# Nanobody variants against a sponge glutaredoxin-like protein

The target is a glutaredoxin-like protein from Heteroscleromorpha, a group of sponges. The binder is a nanobody of 119 residues. Both the complexes and the binding outcomes on this page are predicted by computation from modeled structures; nothing here is measured.

Target sequence: MAARFLSSFSRQLPVLTFFTKQGGCSLCEEARTILDKYKDQFVYEEVCIDTSEGAKWYEAYKHDIPVLHINGRYLMKHRINEDKLLEALSSK

Starting nanobody: QVQLVESGGGLVQAGGSLRLSCAASGSISDNYMMGWYRQAPGKQRELVATISSNDDIDYADSVKGRFTISRDNAKNTVYLQMNSLKPEDTAVYYCRHIAFSYNDPYDYWGQGTQVTVSS

Folding the sequences together gives this model.
């Protein structure tokens, strides 16, 4: 039990995807500050929706930035609820 | 494919209330965000309120405390209760559903319903 738990925890961190845009996003900067506190608990992926790499998300999220997904599933947006974030990180 | 049917718009005096409904049908994923956006003449479309499949709820600052979004999972329907309406709330209100299929968004919009708040 303990060995399996430690192995699973140490072997695979969830992928946190942070959807943002270039420049002028104070909510995005607030979210980054909170995410940085927990950066050892996830694999960080950033998608900038107003670049060519993130363009498929522009129409989906241009009114909702910033958005967080965990392992490809929508989690929350705009302002980070730290309790919900920690809960999602621990259940993975 | 998701289809959205909106209802509940109309004309109301300032301080009044309206309740918007949006029923979703078709292939409803368990990984989505759904809710209401609005657009006044000459302005950009803006978020009003959204609720996700994991019950994450978000409101625009301008409507907090006055508007309440809720969901009936059995009917795949979201509701927007709009209280203490102001002339500034006058807009076309659009229901929206975004489904996610392994990092690909599928975005659906209703045709919009007019809300007019007279002073």

Numbering runs sequentially along each chain, so nanobody positions do not follow the usual antibody schemes.

In the starting model, CDR1 and CDR2 lie along a target strand running from Arg73 to Lys77. Binder Asp30 forms a salt bridge with target Arg73, Asn54 hydrogen-bonds to the backbone of Leu75, and Asp58 pairs with Lys77. CDR3 reaches a helical stretch from Lys56 to Tyr61, where binder Phe100 sits among Trp57, Tyr61, His69 and Tyr74. Binder Arg96 bridges to Asp64, in the loop just after that helix. Two framework residues, Tyr37 and Arg45, touch the same loop. Each variant below is compared with the parent, meaning the best design so far.

## Asp30Gln + Phe100Tyr

Binder Asp30, in CDR1, makes a salt bridge with target Arg73 and also a hydrogen bond to it through its own backbone. Phe100, in CDR3, rests against target Trp57, Tyr61, His69 and Tyr74. The edits replace an acid with a neutral amide and add a hydroxyl to the aromatic ring.

The Asp30Gln + Phe100Tyr variant is predicted to bind the target far less avidly than the parent, which stays in place. The model does not settle on a reliable placement, so no new contacts can be read. Glutamine carries no charge to pair with Arg73, which probably contributes, but the two edits are not separated.

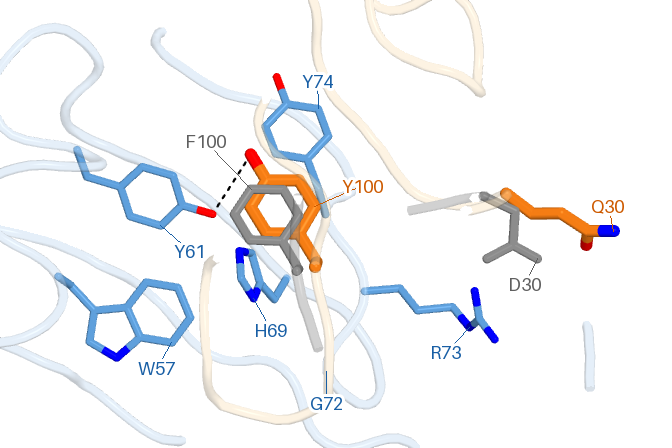
Close-up of Phe100Tyr and Asp30Gln, with the old side chains in gray, the new ones in orange and target residues including Trp57, Tyr61, Arg73 and Tyr74 in blue. Throughout, dashed lines are the polar contacts of just the one model drawn; the text goes by what most predictions agree on, which may be fewer bonds.

## Asn31Gln + Asp107Tyr

Asn31 is the next CDR1 residue. Its side chain hydrogen-bonds to the backbone of target Gly72 and Tyr74 and lies against Arg73. Asp107, late in CDR3, makes only marginal contact with target Glu59 and Ala60. Glutamine keeps the amide of asparagine on a longer chain; tyrosine swaps a small acid for a large aromatic.

Computationally, the binder carrying Asn31Gln + Asp107Tyr binds very unfavorably compared with the parent, which is kept. Neither new residue has a trustworthy position in the model. The extra length at 31 or the extra bulk at 107 may be poorly accommodated, and the pair cannot say which matters more.

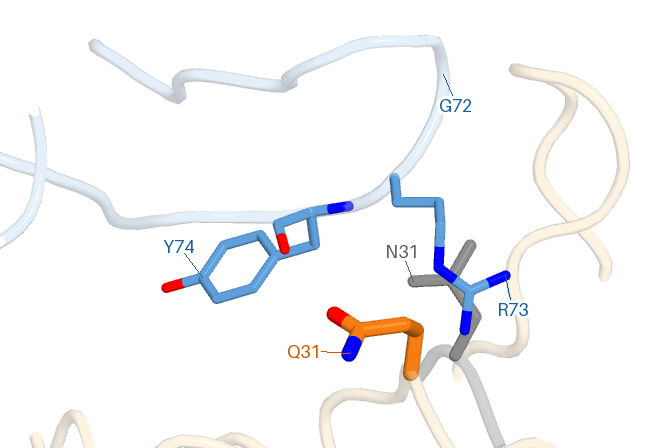
Close-up of Asn31Gln beside target Gly72, Arg73 and Tyr74.

## Asp56Ile + Phe100Val

Asp56, in CDR2, hydrogen-bonds to target Tyr74 and touches Met76. Phe100 holds its place among Trp57, Tyr61, His69 and Tyr74. Here an acid becomes a greasy branched side chain, and a large aromatic becomes a small aliphatic.

Consider Asp56Ile + Phe100Val, which is predicted to leave binding about where it was; the parent is not replaced. Ile56 lies against target Met76 and Lys84, while Val100 keeps Trp57, His69 and Tyr74 but gives up Tyr61. Asn31 gains packing against Tyr74, yet hydrogen bonds from Asp30 to Arg73, Asn31 to Gly72 and Asp58 to His78 disappear. Nonpolar contact retained at both positions probably offsets some of what is lost.

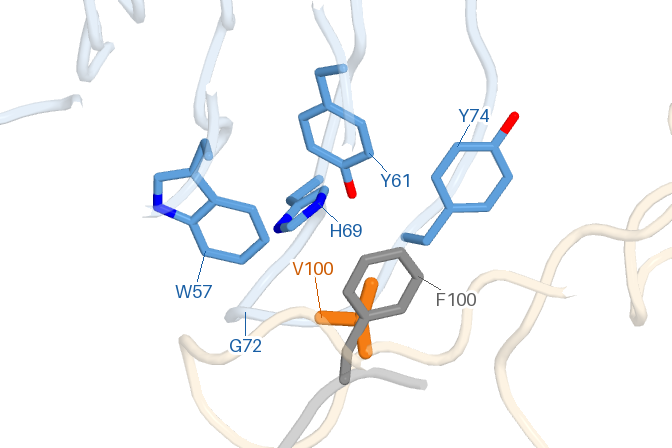
Close-up of Phe100Val near target Trp57, Tyr61, His69, Gly72 and Tyr74.

## Arg96Phe + Asn103Gln

Arg96 opens the CDR3 contacts. Its side chain hydrogen-bonds to the backbone of target Glu59 and Ala60, lies against Ala60 and forms a salt bridge with Asp64. Asn103 hydrogen-bonds to target Lys56 through its own backbone. The first edit removes a positive charge; the second lengthens an amide side chain.

Where Arg96Phe + Asn103Gln is made, this binder's predicted affinity falls steeply, and the parent carries on. No dependable pose emerges for either residue. Phenylalanine cannot pair with the charge on Asp64, a likely part of the problem, though Asn103Gln may add to it.

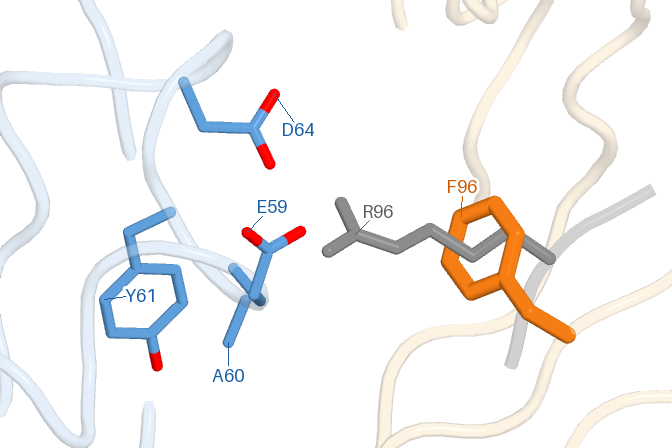
Close-up of Arg96Phe with target Glu59, Ala60, Tyr61 and Asp64.

## Asp58Glu + Ile98Tyr

Asp58, in CDR2, forms a salt bridge with target Lys77, hydrogen-bonds to His78 and lies against both. Ile98, in CDR3, just grazes target Ala60 and Tyr61. Glutamate preserves the charge on a longer side chain, while tyrosine is much larger than isoleucine and more polar.

Once the Asp58Glu + Ile98Tyr variant is adopted, the binder is expected to hold the target far more loosely, so the parent is retained. The modeled placement is too uncertain to show what either residue touches. Size changes at both positions, so steric misfit is plausible, but its source is unresolved.

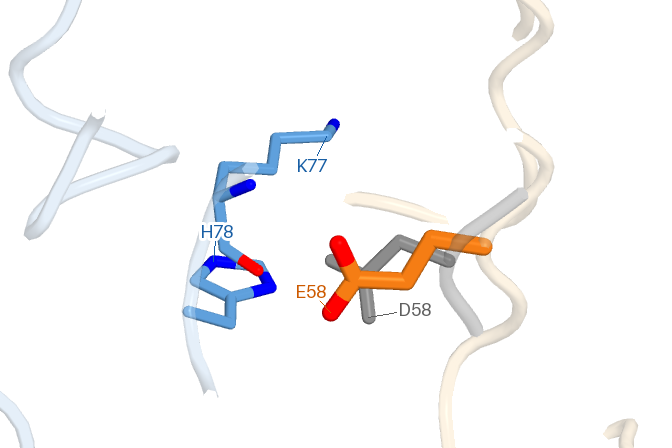
Close-up of Asp58Glu beside target Lys77 and His78.

## Met33Arg + Tyr102Val

Met33, in CDR1, lies against target Tyr74 and Lys77. Tyr102, in CDR3, has no lasting contact with the target. The edits put a long, positively charged side chain at 33 and a small aliphatic one at 102.

The Met33Arg + Tyr102Val variant is predicted to bind the target far less avidly than the parent, which remains the reference. Again the model offers no reliable contacts. Arginine at 33 would bring positive charge toward Lys77, which is also positive, and that repulsion is a reasonable suspect. The effect of Tyr102Val alone stays unknown.

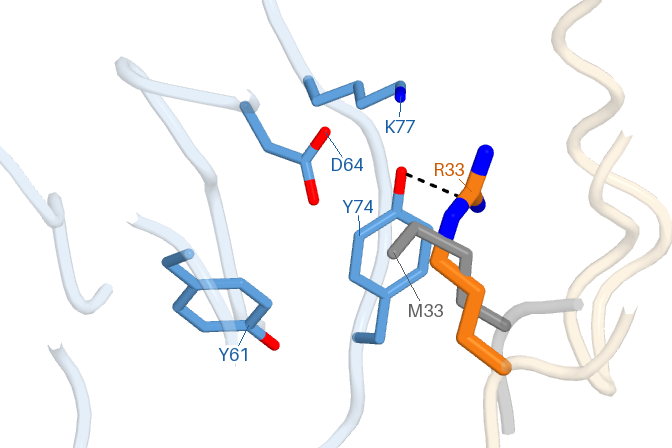
Close-up of Met33Arg with target Tyr61, Asp64, Tyr74 and Lys77.

## Asn31Asp + Pro105Tyr

Asn31 contacts target Arg73 and hydrogen-bonds to the backbone of Gly72 and Tyr74. Pro105, near the end of CDR3, sits against target Trp57 and Ala60. One edit exchanges an amide for an acid of nearly the same size; the other replaces a compact ring with a large aromatic that can also hydrogen-bond.

Computationally, the binder carrying Asn31Asp + Pro105Tyr binds favorably compared with the parent, and it becomes the new parent. Asp31 still lies against Arg73 and keeps its hydrogen bond to the Tyr74 backbone, though not the one to Gly72. Tyr105 keeps Trp57 and Ala60 and adds a hydrogen bond to the backbone of Lys56, while binder Asp104 loses its salt bridge with Lys56. Negative charge suits the neighborhood of Arg73, and the larger aromatic may suit Trp57; the gain belongs to the pair.

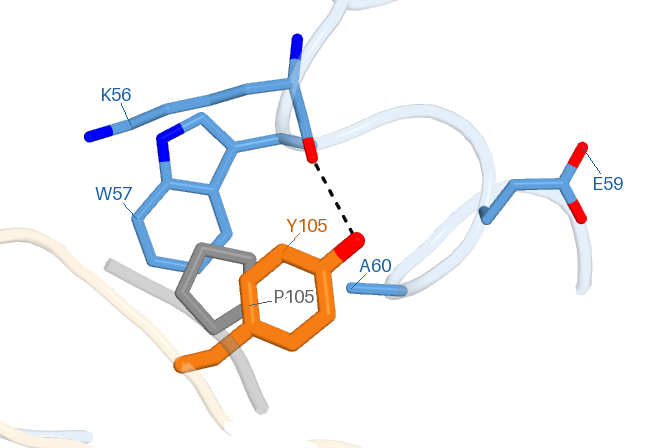
Close-up of Pro105Tyr beside target Lys56, Trp57, Glu59 and Ala60.

## Asp31Lys + Phe100Met

Asp31 now lies against target Arg73 and hydrogen-bonds to the backbone of Tyr74. Phe100 still touches Trp57, Tyr61, His69 and Tyr74. The edits reverse the charge at 31 and replace the aromatic at 100 with a flexible nonpolar chain.

Consider Asp31Lys + Phe100Met, which is predicted to worsen binding severely; the parent is unchanged. The new contacts cannot be assigned with any assurance. Lysine would set positive charge against the positive Arg73, a probable cost, whereas the share owed to methionine is unclear.

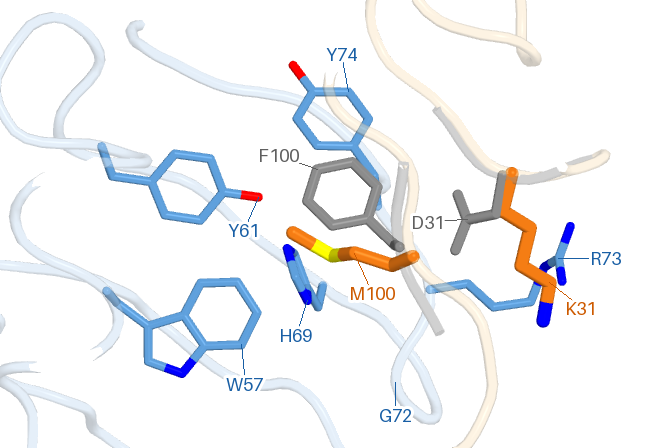
Phe100Met and Asp31Lys, laid onto the earlier design's pose, with target Trp57, Tyr61, His69, Gly72, Arg73 and Tyr74.

## Thr50Ile + Asn103Leu

Thr50, at the start of CDR2, hydrogen-bonds to target Lys77. Asn103 hydrogen-bonds to Lys56 through its backbone. Both edits swap a polar side chain for an aliphatic one.

Where Thr50Ile + Asn103Leu is made, this binder's affinity is predicted to drop heavily, and the parent stands. Ile50 has no stable target contact, while Leu103 retains the backbone hydrogen bond to Lys56. Tyr102 picks up Asn71 and Gly72, but Tyr37 loses His63 and its hydrogen bond to Asp64, and Asp56 loses Met76. Isoleucine's side chain cannot hydrogen-bond to Lys77, which likely hurts, though the leucine may also play a part.

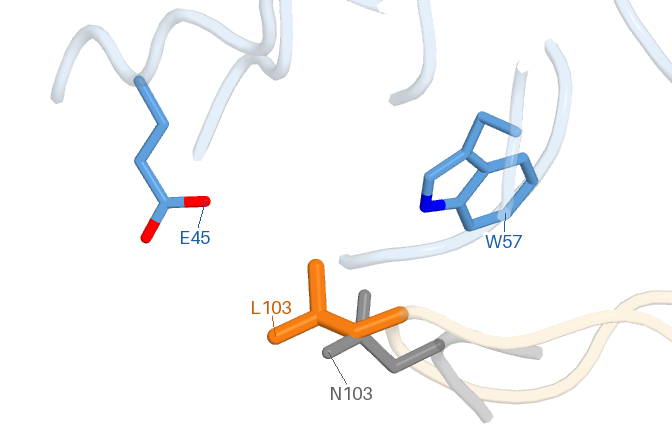
Close-up of Asn103Leu with target Glu45 and Trp57.

## Tyr102Ala

Tyr102 is a CDR3 residue with no steady partner on the target. This single edit cuts its large aromatic side chain back to a methyl group.

Once the Tyr102Ala variant is adopted, the binder is predicted to bind the target more tightly, and this design becomes the parent. Ala102 makes only a glancing contact with target Gly72. The contacts do not explain the improvement; they show only that little direct interaction was there to lose.

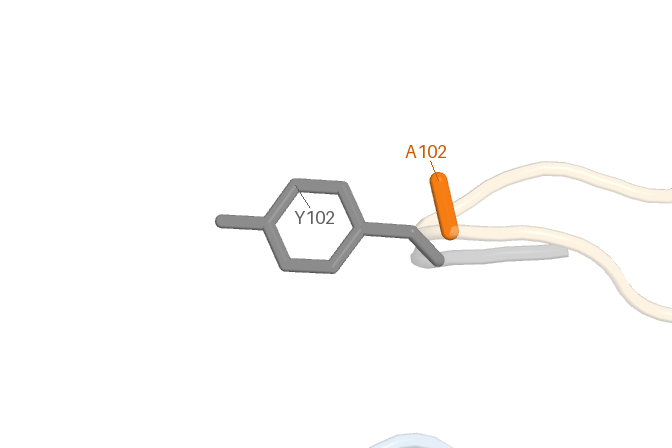
Close-up of Tyr102Ala, where no target residue is close enough to be drawn.

## Met33Ile + Ser52Ala

Met33 touches target Tyr74 and Lys77, and Ser52, in CDR2, also lies against Tyr74. Isoleucine is a branched nonpolar replacement for methionine. Alanine keeps the small size of serine without its hydroxyl.

The Met33Ile + Ser52Ala variant is likely, by prediction, to bind the target more avidly than the parent, and it takes over that role. Both new residues keep the contacts of the old ones. Asn54 adds a hydrogen bond to the backbone of Tyr74, while Asp56 gives up a salt bridge with Lys84 and Asp58 comes near the like-charged Asp64. Two nonpolar side chains against the ring of Tyr74 are a sensible match, but the edits share the credit.

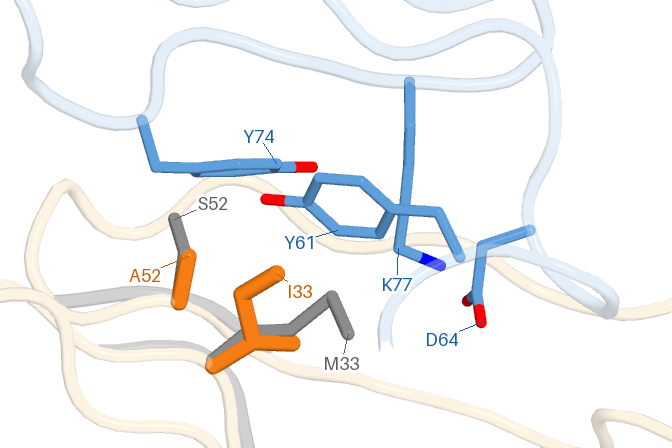
Close-up of Met33Ile and Ser52Ala with target Tyr61, Asp64, Tyr74 and Lys77.

## Ala52Val

Ala52 lies against target Tyr74. This single edit keeps the side chain nonpolar but makes it larger and branched.

Computationally, the binder carrying Ala52Val binds far less favorably than the parent, which keeps its alanine. The model gives no firm position for Val52. Polarity hardly changes here, so the added bulk is the likeliest reason, suggesting limited room beside Tyr74.

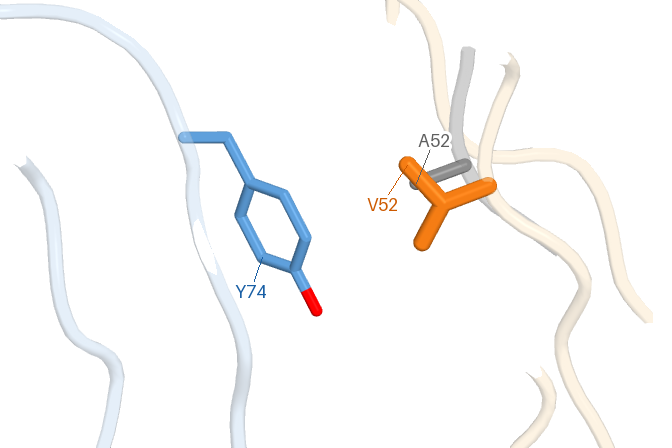
Close-up of Ala52Val beside target Tyr74.

## Arg96Gln

Arg96 retains its full set of contacts: hydrogen bonds to the backbone of target Glu59 and Ala60, packing against Ala60 and a salt bridge with Asp64. Glutamine can still hydrogen-bond, but it is shorter and neutral.

Consider Arg96Gln, which is predicted to worsen binding by a wide margin; the parent holds. Gln96 finds no lasting contact. Binder Tyr37 also loses Asp64, and Arg45 loses its backbone hydrogen bond to His63, although Asp56 regains a salt bridge with Lys84. With only one edit made, the result points to Arg96 itself, probably because its charge pairs with Asp64.

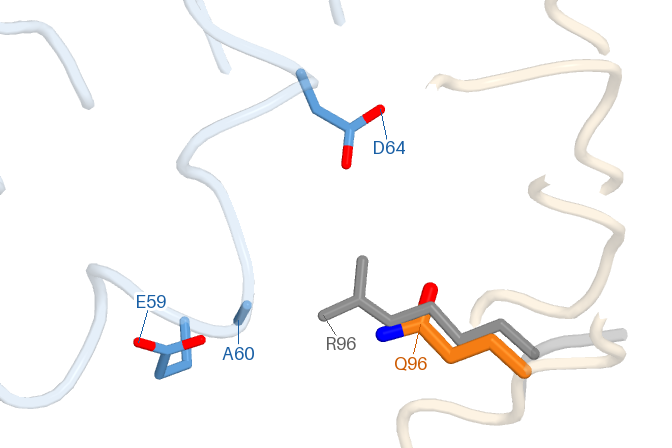
Close-up of Arg96Gln with target Glu59, Ala60 and Asp64.

## Asp58Leu + Arg96Lys

Asp58 bridges to target Lys77, hydrogen-bonds to His78 and lies against both, with Asp64 close by. Arg96 spans Glu59, Ala60 and Asp64. Leucine removes the acid at 58, whereas lysine preserves the positive charge at 96.

Where Asp58Leu + Arg96Lys is made, this binder's affinity is predicted to fall dramatically, leaving the parent as it was. Leu58 still lies against Lys77 and His78 but has neither the salt bridge nor the hydrogen bond. Lys96 keeps only a hydrogen bond to the Ala60 backbone, and Tyr37 loses Asp64. The loss of salt bridges at both positions fits the result, without dividing the blame.

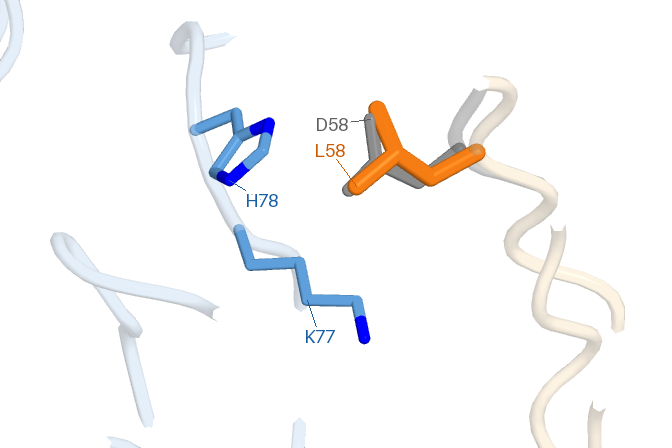
Close-up of Asp58Leu beside target Lys77 and His78.

## Ile33Ala + Asp58Glu

Ile33 fills space against target Tyr74 and Lys77. Asp58 is again the acid that pairs with Lys77 and hydrogen-bonds to His78. One edit shrinks a nonpolar side chain; the other lengthens an acidic one.

Once the Ile33Ala + Asp58Glu variant is adopted, the binder is predicted to bind the target much more loosely, and the parent is kept. Ala33 no longer reaches the target steadily. Glu58 still touches Lys77 and His78 and keeps the hydrogen bond to His78, but not the salt bridge with Lys77; Asp56 gains one with Lys84. Alanine is probably too small to fill the space at 33, and the change at 58 may compound that.

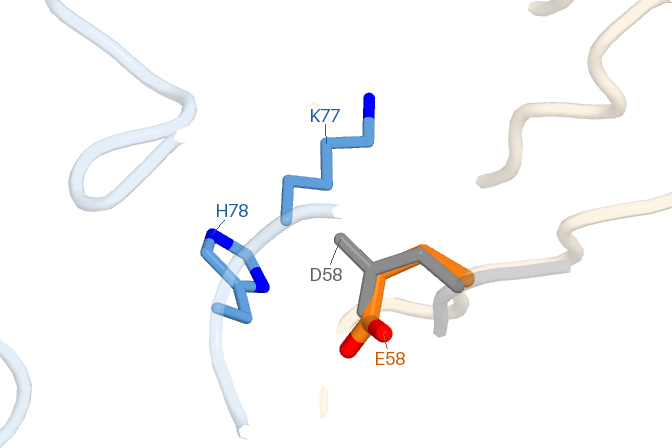
Close-up of Asp58Glu beside target Lys77 and His78, in the variant that also carries Ile33Ala.

## Thr50Tyr

Thr50 hydrogen-bonds to target Lys77. This single edit replaces a small polar residue with a large aromatic that still carries a hydroxyl.

The Thr50Tyr variant is predicted to bind the target far less avidly than the parent, which is unchanged. Tyr50 does make contacts, lying against Lys77 and hydrogen-bonding to its backbone. Elsewhere, Tyr37 loses His63 and Asp64, Asp56 gains a salt bridge with Lys84, and Asp58 moves out of Asp64's range. The larger side chain may disturb the neighboring fit, so local contacts alone do not rescue it.

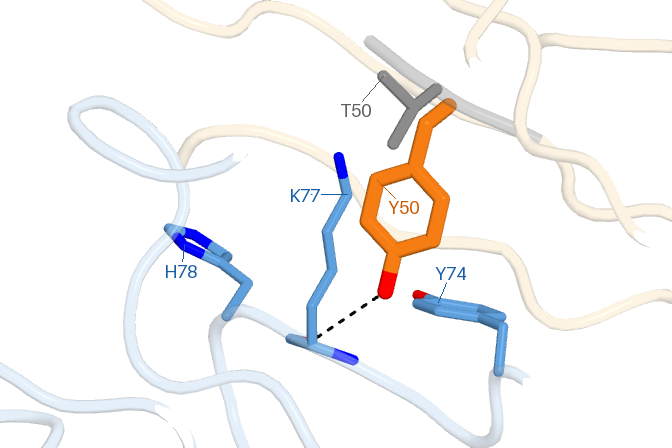
Close-up of Thr50Tyr with target Tyr74, Lys77 and His78.

## Ile98Leu + Phe100Leu

Ile98 only skims target Ala60, while Phe100 contacts Trp57, Tyr61, His69 and Tyr74. Both CDR3 positions become leucine: a subtle change of shape at 98, and the loss of an aromatic ring at 100.

Computationally, the binder carrying Ile98Leu + Phe100Leu binds favorably compared with the parent, and the edits are carried forward. Leu98 settles against Ala60 and Tyr61. Leu100 keeps Trp57, His69 and Tyr74 but gives up Tyr61, and Asp58 no longer sits close to Asp64. The fuller nonpolar contact at 98 may help, though the pair was tested only together.

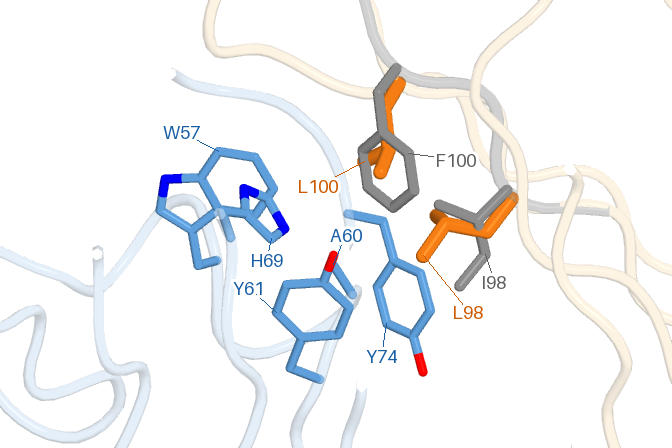
Close-up of Phe100Leu and Ile98Leu with target Trp57, Ala60, Tyr61, His69 and Tyr74.

## The best design

This last variant is the overall best, and it is predicted to bind far better than the starting nanobody. It carries Asn31Asp, Met33Ile, Ser52Ala, Ile98Leu, Phe100Leu, Tyr102Ala and Pro105Tyr.

Final nanobody: QVQLVESGGGLVQAGGSLRLSCAASGSISDDYIMGWYRQAPGKQRELVATIASNDDIDYADSVKGRFTISRDNAKNTVYLQMNSLKPEDTAVYYCRHLALSANDYYDYWGQGTQVTVSS

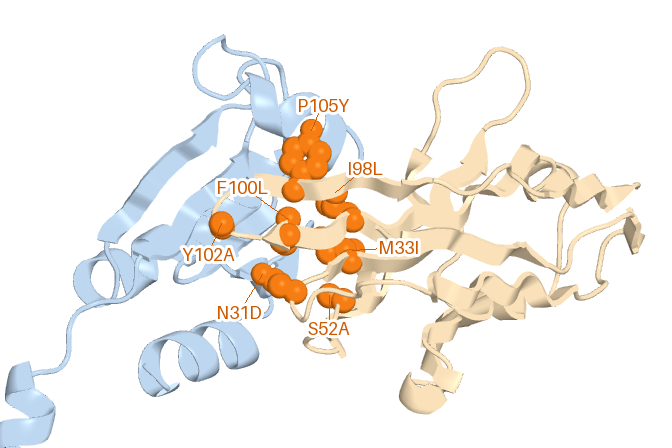
The whole final complex, with the target in pale blue, the binder in pale orange and the side chains that differ from the start as orange spheres.

## What this target wants from a binder

The predictions favor a binder that matches charge at the edges and places compact nonpolar side chains between. The clearest requirement is arginine at 96, facing Asp64 and the backbone of Glu59 and Ala60: glutamine alone is predicted to be very costly, and phenylalanine and lysine fare badly in pairs.

Acids suit the positive side of the target. Asp30 and Asp31 face Arg73, and Asp58 faces Lys77. Lysine at 31 and every replacement tried at 58 accompany large predicted losses, though always with a second edit. Asp56 looks more tolerant, since isoleucine there, paired with Phe100Val, leaves the prediction about level.

Along Tyr74, the predictions favor a mid-sized nonpolar residue at 33 and a very small one at 52, where valine alone is heavily penalized. Position 50 favors threonine, which hydrogen-bonds to Lys77; tyrosine alone is poorly predicted, and isoleucine does badly in a pair.

Against the helix, leucine at 98 and 100 and tyrosine at 105 belong to favored combinations. Position 100 does not strictly need an aromatic ring, as the valine and leucine variants show. Position 102 favors alanine over tyrosine, for reasons the contacts leave open.

The main things to avoid are neutralizing Arg96, placing positive charge near Arg73 or Lys77, and adding bulk at 50 or 52. The evidence is firmest where an edit is tried alone, at 50, 52, 96 and 102; elsewhere the lessons remain provisional.